# Side-chain changes in a nanobody designed against RimM

The target is the ribosome maturation factor RimM from Oscillibacter.

Target sequence: MKLEFVPAGRIVSVHGIRGELRVLPLEGEADFLTGFQTFYLEGKAVAAASCRVHKGMALLKLEGVEDRTAAESLRGKELLIRRADAGLAQGEYFDAELIGLDVYDGETGECVGELVRVDRYPASKVYTVRGVTEFLVPAVKDAFILGVDLENNRMDIRMWEGLAE

Starting nanobody, numbered sequentially rather than by an antibody scheme: EVQLVESGGGLVQAGGSLRLSCAASGFTSSRYIFTWYRQAPGKEREWVAAILSDGVTIYADSVKGRFTISRDNSKNTVYLQMNSLKPEDTAVYYCNVMGLLSTTTMEPYWGQGTQVTVSS

Predicted complex (target, then binder):
């Protein structure tokens, strides 16, 4: 389902004594987070003072988070972005928007389940679909993922032998 | 346990050919998908070709007509025949297997890769 606000990072620890946050990216790579001037934390807009990539995470300074005590209070919380601020091209989507899509066999048109999980690995993604059983689909556009229609809550996939067993 | 060992990489001139092999072991089911991926320096790993358990083959547009994926079930080995090689095919090539049965893990299994270098 298309989201107005997208979880883009999770605060995992504090860096230093001046309130800098270590943020794990939840969409794409850490450099994605460097492109935003505003994050949303607990429903409130917070300006980014600086953001840089370090060892696969973002080191993020938020305005108003000035010391270690303030930063520690944010540990475990998610940083959201406004979808409109991401500059997505037509037909692009976030992994978070795929959760809950009805999944269809692109050849037969039959519903085969619901997308329940996206797992990100180095160099690959895997979708978990829950139908009669749970099964895995490589998240490779055109090879296995034939179409995504967020407006109609729909994903079309290439089915093959044993997927739905 | 599942193990994948790629071989057959090397240095070749543009227009040449190489055949990659991926020797697999530890499988007890024929319900899995073999995929070749590649990763060029500074780029993300991208899929190249896949062979499904029913024998259907799928290719990335950049390699269609030049690469052929095949499988020898008696040797539990997957091959990638690469013809008409171009410098842009230069990459580390990885064999990947993903099971259709989610009984133990949902993670793909990867080999360690084999380097292919195509000189102009």
């Amino acid at each position: 389902m298309k989201l107005e606000f997208v979880p883009a990072g999770r605060i995992v620890s504090v860096h230093g004594i001046r309130g800098e946050l270590r943020v794990l990216p939840l969409e794409g790579e850490a450099d994605f987070l460097t492109g935003f001037q505003t994050f949303y934390l607990e429903g409130k807009a917070v300006a980014a003072a600086s953001c840089r990539v370090h060892k696969g995470m973002a080191l993020l300074k938020l305005e108003g988070v000035e010391d270690r005590t303030a930063a520690e209070s944010l540990r475990g919380k998610e940083l959201l972005i406004r979808r409109a601020d991401a500059g997505l091209a037509q037909g692009e989507y976030f992994d978070a928007e795929l959760i809950g899509l009805d999944v269809y066999d692109g050849e037969t048109g039959e519903c085969v389940g619901e997308l329940v999980r996206v797992d990100r690995y180095p160099a690959s993604k895997v979708y978990t679909v829950r139908g009669v059983t749970e099964f895995l689909v490589p998240a490779v556009k055109d090879a296995f993922i034939l179409g995504v229609d967020l407006e109609n809550n729909r994903m079309d996939i290439r089915m093959w032998e044993g997927l739905a067993e | 346990e599942v193990q994948l060992v790629e071989s057959g990489g090397g240095l070749v001139q543009a227009g040449g050919s190489l055949r990659l092999s991926c020797a697999a072991s530890g499988f007890t089911s024929s319900r899995y998908i073999f995929t070749w991926y590649r990763q060029a320096p500074g780029k993300e790993r991208e899929w190249v070709a896949a062979i499904l358990s029913d024998g259907v083959t799928i290719y990335a547009d950049s390699v269609k007509g030049r690469f052929t994926i095949s499988r020898d079930n008696s040797k539990n080995t997957v091959y990638l025949q690469m013809n008409s090689l171009k410098p842009e095919d230069t990459a580390v090539y990885y064999c990947n297997v993903m099971g259709l049965l989610s009984t133990t893990t949902m993670e793909p299994y990867w080999g360690q890769g084999t380097q292919v270098t195509v000189s102009s």

All structures and changes in binding described here are computed predictions, not laboratory measurements.

## Leu100→Trp/Thr105→Arg

With Leu100→Trp/Thr105→Arg, both in CDR3, computed binding goes up. The binder's Leu100 rests on RimM's Trp160. In a shifted pose, the tryptophan instead lies against target Glu134 and Phe135 and hydrogen-bonds to the backbone of Gly162 and Leu163. Thr105 only grazes the target and Arg105 finds no lasting partner, so the tryptophan is the likelier contributor, although neither change is tested alone. This candidate becomes the parent sequence.

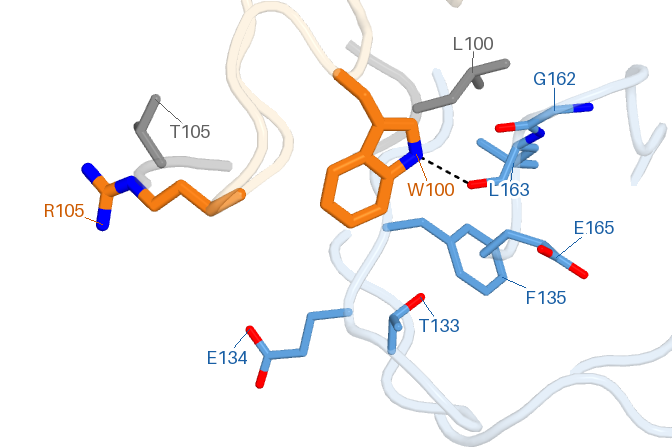
Leu100→Trp/Thr105→Arg near target Glu134, Phe135, Gly162 and Leu163, with the old binder laid onto the new pose (old side chains gray, new ones orange, target residues blue). Only one of the repeated predictions is pictured each time, with dashes for its possible hydrogen bonds; the description keeps to bonds found in a majority of the models.

## Ile33→Gly/Asp54→Asn

Ile33→Gly/Asp54→Asn brings a large predicted loss. In the parent sequence, Ile33 of CDR1 sits against target Phe144 and Trp160, while Asp54 of CDR2 lies near the like-charged target Glu161. The candidate cannot be placed reliably. Removing a hydrophobic side chain may cost more than relieving the repulsion returns.

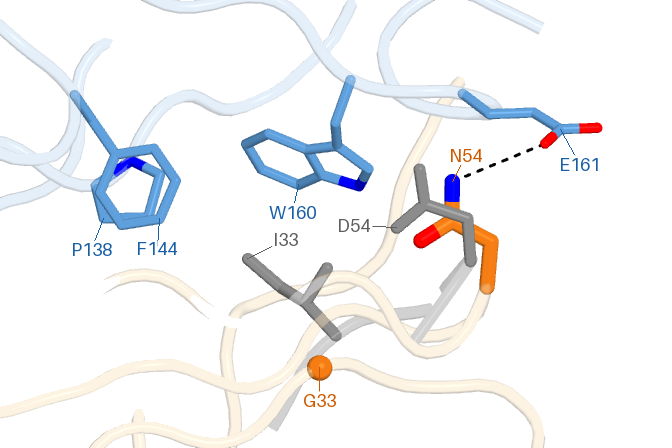
Ile33→Gly/Asp54→Asn beside target Phe144, Trp160 and Glu161.

## Ile33→Trp/Trp100→Tyr

Ile33→Trp/Trp100→Tyr is computed to be strongly unfavorable, and no dependable pose emerges. Tryptophan may be too bulky for the isoleucine's place against target Phe144 and Trp160, and tyrosine may not reproduce the contacts of the binder's Trp100. The two effects cannot be separated.

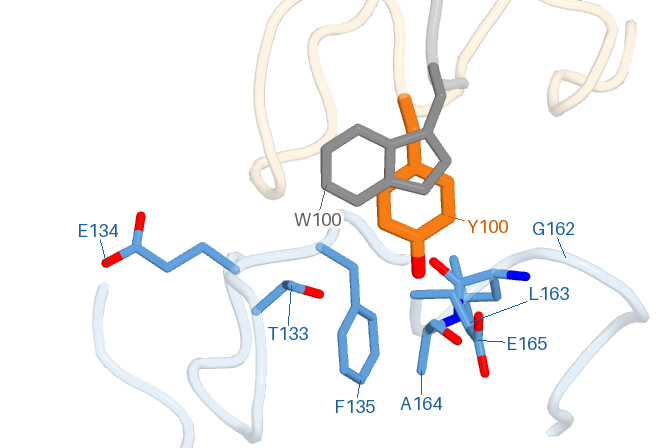
Trp100→Tyr laid onto the parent pose, near target Glu134, Phe135, Gly162 and Leu163.

## Tyr32→Arg/Leu52→Asn/Glu107→Leu

Tyr32→Arg/Leu52→Asn/Glu107→Leu, one change in each CDR, leaves computed binding about level. Binder positions 32 and 107 hardly engage RimM before or after, and Asn52 keeps the leucine's contact with target Trp160 but not Phe144. As the pose moves, the binder's Arg31 trades a hydrogen bond to target Gly162 for a salt bridge with Glu161. The parent sequence is retained.

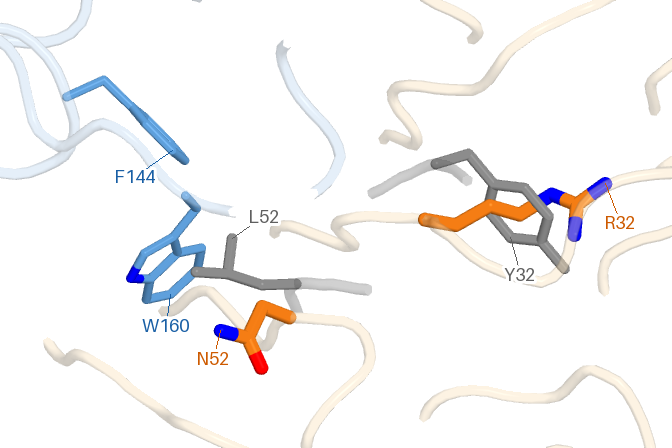
Leu52→Asn and Tyr32→Arg with target Phe144 and Trp160.

## Tyr32→Phe/Ile33→Val/Leu52→His

The candidate carrying Tyr32→Phe/Ile33→Val/Leu52→His is a poorer predicted binder. Phe32 has no stable partner, Val33 still meets target Phe144 and Trp160, and His52 leaves Phe144 while bonding to the backbone of target Glu161. The binder shifts, and its framework residues Tyr37 and Arg45 lose target Ser124 and Ala123. New polar contacts apparently fail to make up for the lost packing.

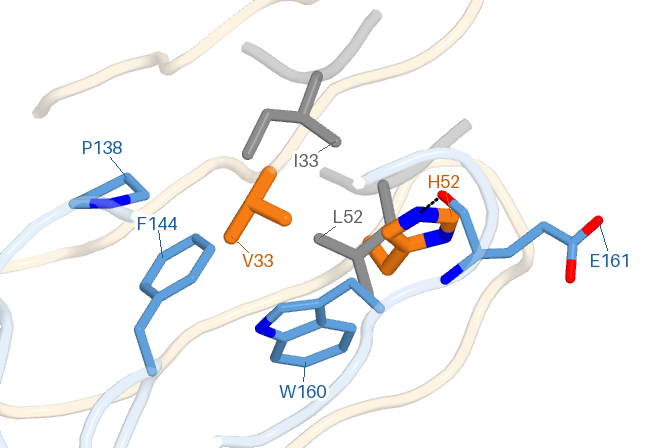
Leu52→His and Ile33→Val among target Phe144, Trp160 and Glu161.

## Ile33→Ser/Leu52→Lys

Computed binding goes down with Ile33→Ser/Leu52→Lys. Both original side chains touch target Phe144 and Trp160. In the altered pose, Ser33 hydrogen-bonds to Trp160 and Lys52 lies along Trp160 and Glu161, but neither reaches Phe144. This suggests that the target's aromatic patch is better served by hydrophobic cover.

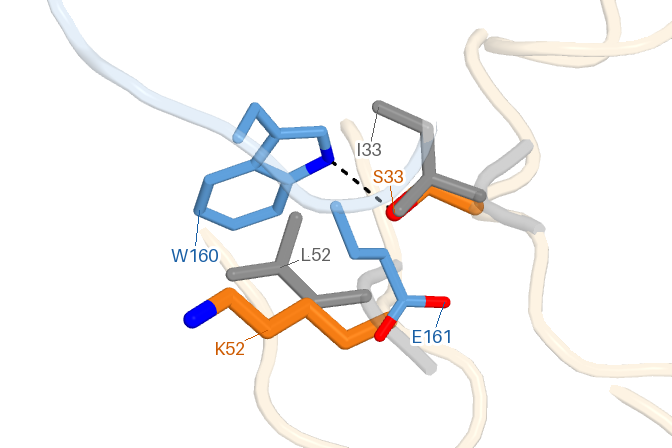
Ile33→Ser/Leu52→Lys near target Trp160 and Glu161, with the old binder laid onto the new pose.

## Ser53→His

Ser53→His, in CDR2, gives a predicted loss. Serine touches target Trp160 and hydrogen-bonds to the backbone of Glu161, whereas histidine merely leans on Glu161. The bond from binder Trp100 to target Leu163 also disappears. A small hydroxyl probably approaches this stretch of backbone more easily than a ring does.

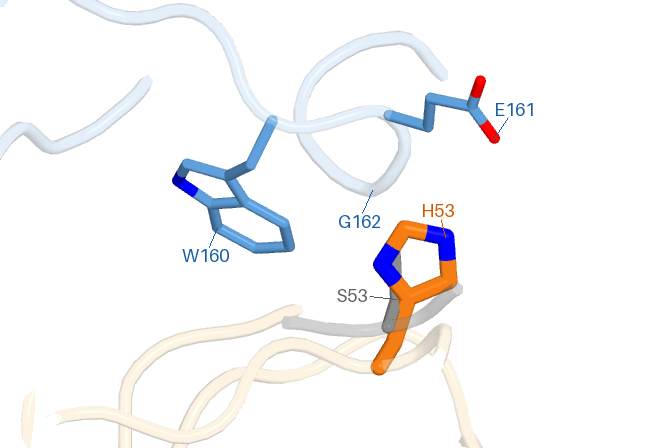
Ser53→His beside target Trp160, Glu161 and Gly162.

## Arg31→Asn/Tyr32→Asp/Trp100→Tyr

Arg31→Asn/Tyr32→Asp/Trp100→Tyr makes a far poorer predicted binder, with no trustworthy placement on RimM. In the parent sequence, Tyr32 is marginal, but Arg31 of CDR1 bonds to the target backbone at Gly162, and Trp100 at Gly162 and Leu163. Replacing both plausibly releases the target's C-terminal segment.

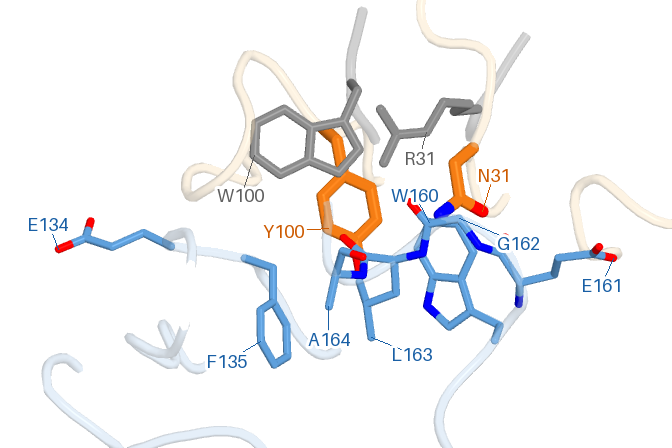
Trp100→Tyr and Arg31→Asn laid onto the parent pose, near target Phe135, Gly162 and Leu163.

## Leu52→Asn/Met98→Phe/Glu107→Met

Predicted binding is essentially unchanged by Leu52→Asn/Met98→Phe/Glu107→Met. In CDR3, Phe98 keeps the methionine's contacts and adds target Val137 and Leu163, while Met107 reaches target Tyr121. However, Asn52 gives up target Phe144, and the pose shifts so that binder Arg31 and Ser53 lose their bonds to the target backbone. Gains and losses may cancel, and the changes are not kept.

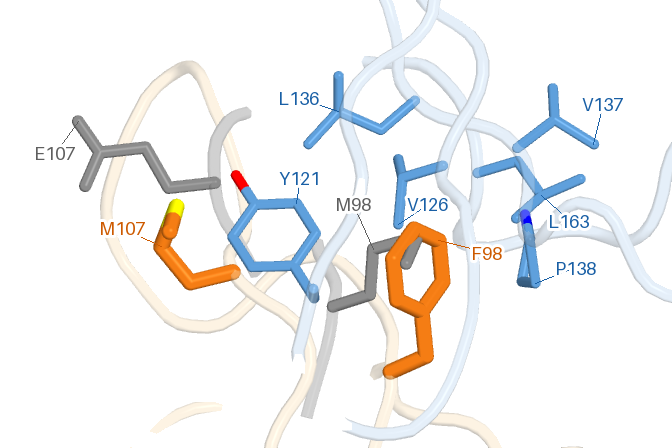
Met98→Phe and Glu107→Met with target Tyr121, Val126, Leu136 and Pro138.

## Met98→Tyr

Met98→Tyr produces a large predicted gain. Methionine lies on target Val126, Leu136 and Pro138; tyrosine keeps Val126 and Pro138 and exchanges Leu136 for Ser124 and Val140. The binder resettles, bringing its Ile33 onto target Pro138, Trp47 onto Asp142 and Asp54 onto Trp160. A ring with a polar tip may suit this hydrophobic surface edged by a serine. The earlier phenylalanine came with other changes, so it does not isolate the hydroxyl's role. Tyr98 joins the parent sequence.

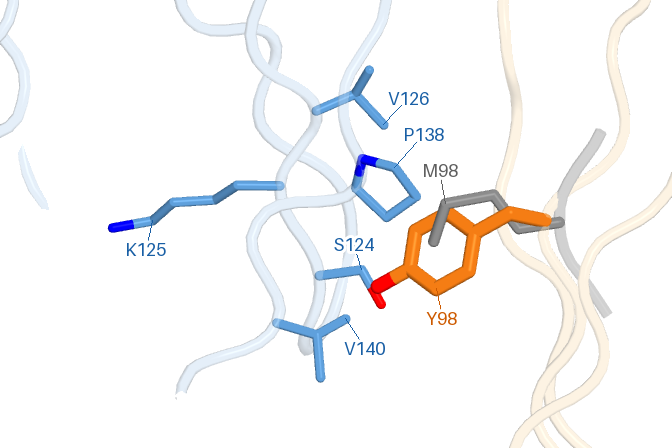
Met98→Tyr among target Ser124, Val126, Pro138 and Val140, with the old binder laid onto the new pose.

## Ile33→Thr

With Ile33→Thr, computed binding goes down sharply. The isoleucine now spans target Pro138, Phe144 and Trp160, and the candidate has no reliable pose. Threonine is also β-branched but is smaller and polar, which points to a need for nonpolar bulk here.

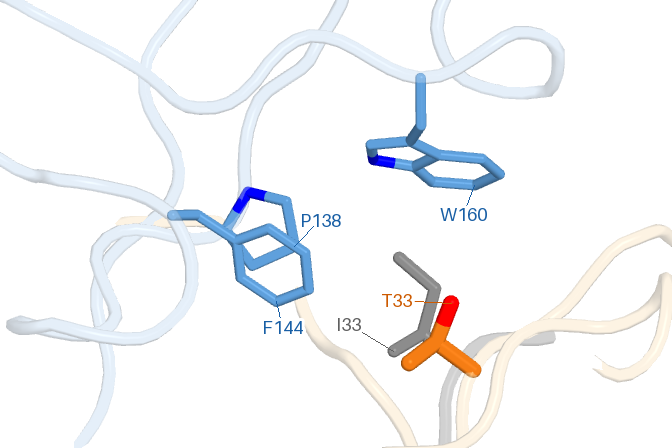
Ile33→Thr laid onto the parent pose, beside target Pro138, Phe144 and Trp160.

## Arg31→Lys/Ile58→Leu/Pro108→Val

Arg31→Lys/Ile58→Leu/Pro108→Val is computed to be favorable. Lys31 keeps the arginine's bond to the backbone of target Gly162, loses that to Leu163, and settles against Trp160 and Gly162. Leu58 in CDR2 holds target Phe144 and Arg158 but not Ala143, and Val108 in CDR3 holds target Tyr121 but not Ser124. Elsewhere, binder Met106 gains target Tyr121, Trp100 gains Pro138, and Arg45 bonds to the backbone of Ala123. No single change can be credited, and all three enter the parent sequence.

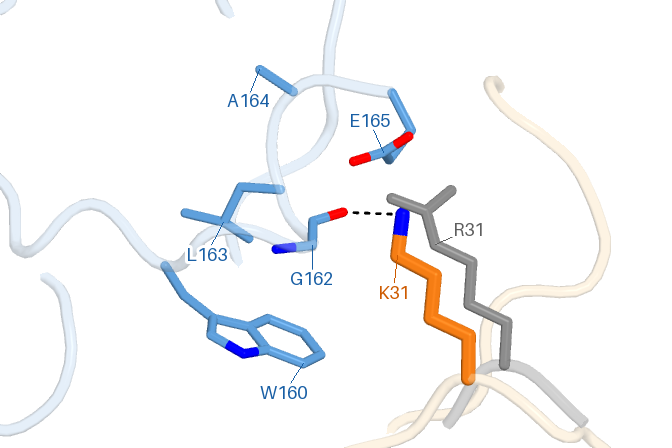
Arg31→Lys near target Trp160, Gly162 and Leu163.

## Leu52→Val

Leu52→Val is predicted to be neutral. The shorter side chain stays on target Trp160 but withdraws from Phe144, a contact that may be dispensable because binder Ile33 and Leu58 also cover that ring. The parent sequence keeps leucine.

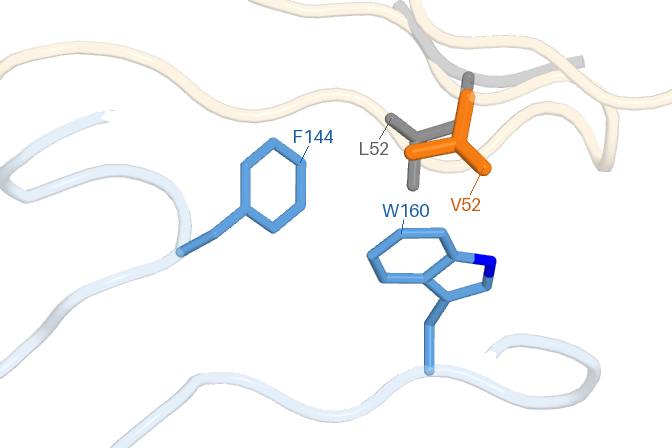
Leu52→Val with target Phe144 and Trp160.

## Ile33→Thr/Val108→Pro

Ile33→Thr/Val108→Pro leads to a large predicted loss, and the pose becomes uncertain. Proline restores the starting residue opposite target Tyr121, while threonine removes the isoleucine from target Pro138, Phe144 and Trp160. Threonine is the likelier cause, given its effect alone on the previous parent sequence.

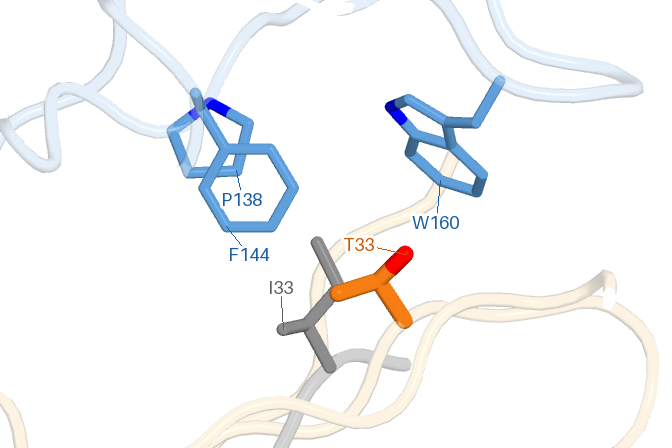
Ile33→Thr facing target Pro138, Phe144 and Trp160.

## Leu52→Val/Asp54→Asn

Computed binding holds steady with Leu52→Val/Asp54→Asn. Here valine retains both target Phe144 and Trp160, while Asn54 loses the aspartate's hydrogen bond to Trp160 and only brushes the surface. That bond seems either inessential or offset by new ones, such as that from binder Tyr98 to target Ser124. Neither change is carried forward.

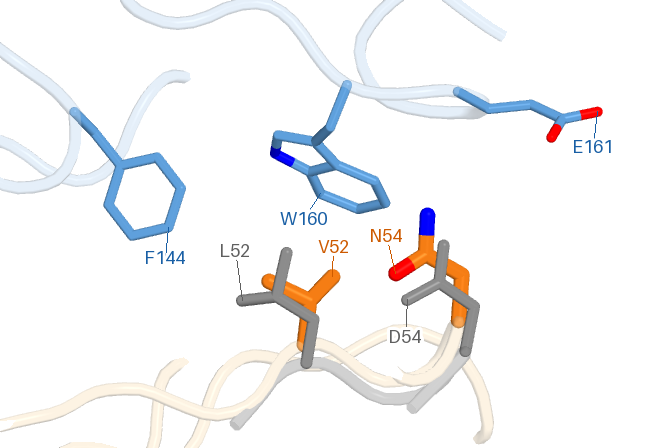
Leu52→Val/Asp54→Asn beside target Phe144, Trp160 and Glu161.

## Lys31→Thr

Lys31→Thr yields a much poorer predicted binder. Lysine lies against target Trp160 and bonds to the backbone of Gly162, whereas threonine makes no persistent contact. The pose moves, and binder Arg45 and Asp54 lose their hydrogen bonds too. Threonine probably lacks the reach, and perhaps the charge, that lysine and arginine share.

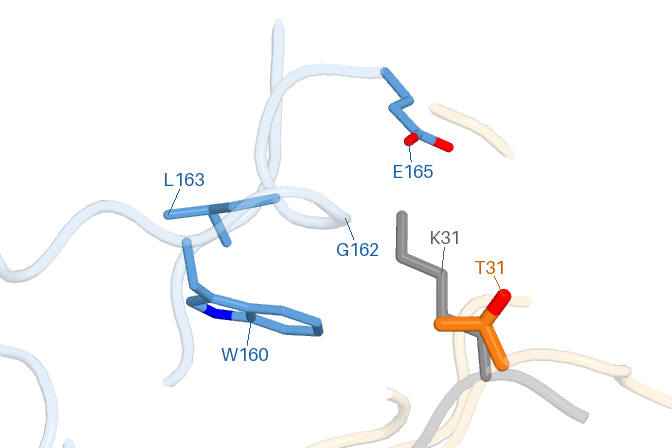
Lys31→Thr near target Trp160, Gly162, Leu163 and Glu165.

## Leu52→Asp

Leu52→Asp is computed to be unfavorable. Aspartate keeps target Trp160 but not Phe144, while binder Ile33 parts from target Pro138 and Asp54 from Trp160. Since valine can lose Phe144 without penalty, the cost more likely comes from placing a negative charge against an aromatic surface and near the binder's own Asp54.

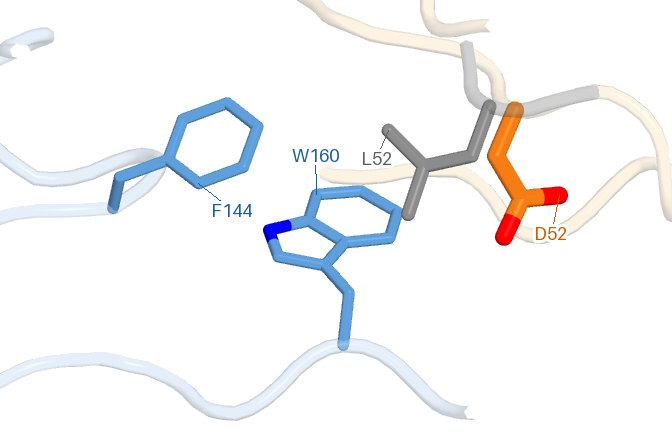
Leu52→Asp with target Phe144 and Trp160.

## Ile33→Thr/Leu52→Val/Val108→Pro

Computed binding goes down steeply with Ile33→Thr/Leu52→Val/Val108→Pro. In a displaced pose, Val52 still meets target Phe144 and Trp160, and Pro108 touches target Tyr121 and Ser124. Thr33, however, only skims Phe144 and loses Pro138 and Trp160, in keeping with the predicted losses of the other Thr33 candidates.

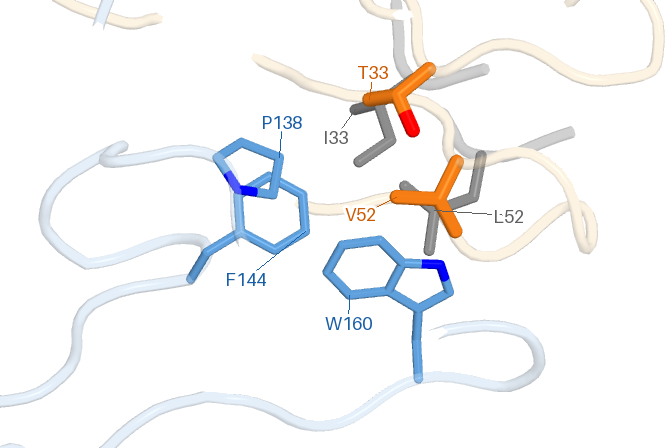
Ile33→Thr and Leu52→Val near target Pro138, Phe144 and Trp160.

## The final design and what RimM asks of a binder

The best candidate carries Arg31→Lys/Ile58→Leu/Met98→Tyr/Leu100→Trp/Thr105→Arg/Pro108→Val. It is a far better predicted binder than the starting nanobody, and its interface is modelled with confidence.

Final sequence: EVQLVESGGGLVQAGGSLRLSCAASGFTSSKYIFTWYRQAPGKEREWVAAILSDGVTLYADSVKGRFTISRDNSKNTVYLQMNSLKPEDTAVYYCNVYGWLSTTRMEVYWGQGTQVTVSS

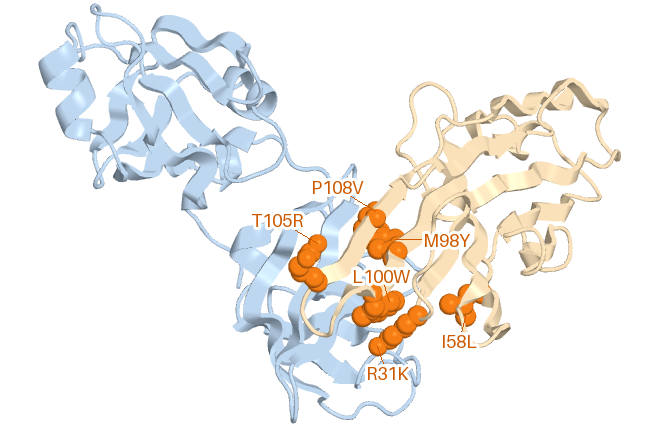
The final complex, with RimM pale blue, the nanobody pale orange and the side chains that differ from the start as orange spheres.

The predictions favor a binder that covers RimM's Pro138, Phe144 and Trp160 with aliphatic side chains. Binder Ile33 is central, supported by Leu52 and Leu58, and position 52 accepts valine as well. In CDR3 they favor tyrosine at 98, lying across target Ser124, Val126, Pro138 and Val140; this is the only predicted gain traced to a single change. Binder Trp100 adds a broad ring against target Pro138, Trp160 and Leu163, while Met106 and Val108 provide nonpolar contact with target Tyr121.

Around this core, the predictions favor a long, basic side chain at binder position 31 that can reach the target backbone at Gly162. The framework residues Arg45, Trp47 and Trp110 meet the target loops around Ala123 and Ala143, although no candidate tests them.

The changes to avoid, by the same predictions, are a short side chain such as threonine at binder position 31, a negative charge at 52 and a bulky histidine in place of Ser53. Tyrosine at 100 is suspect, though it appears only alongside other changes. Above all, Ile33 is best left in place: every candidate that replaces it is a poorer predicted binder, and threonine alone is enough for a large computed loss.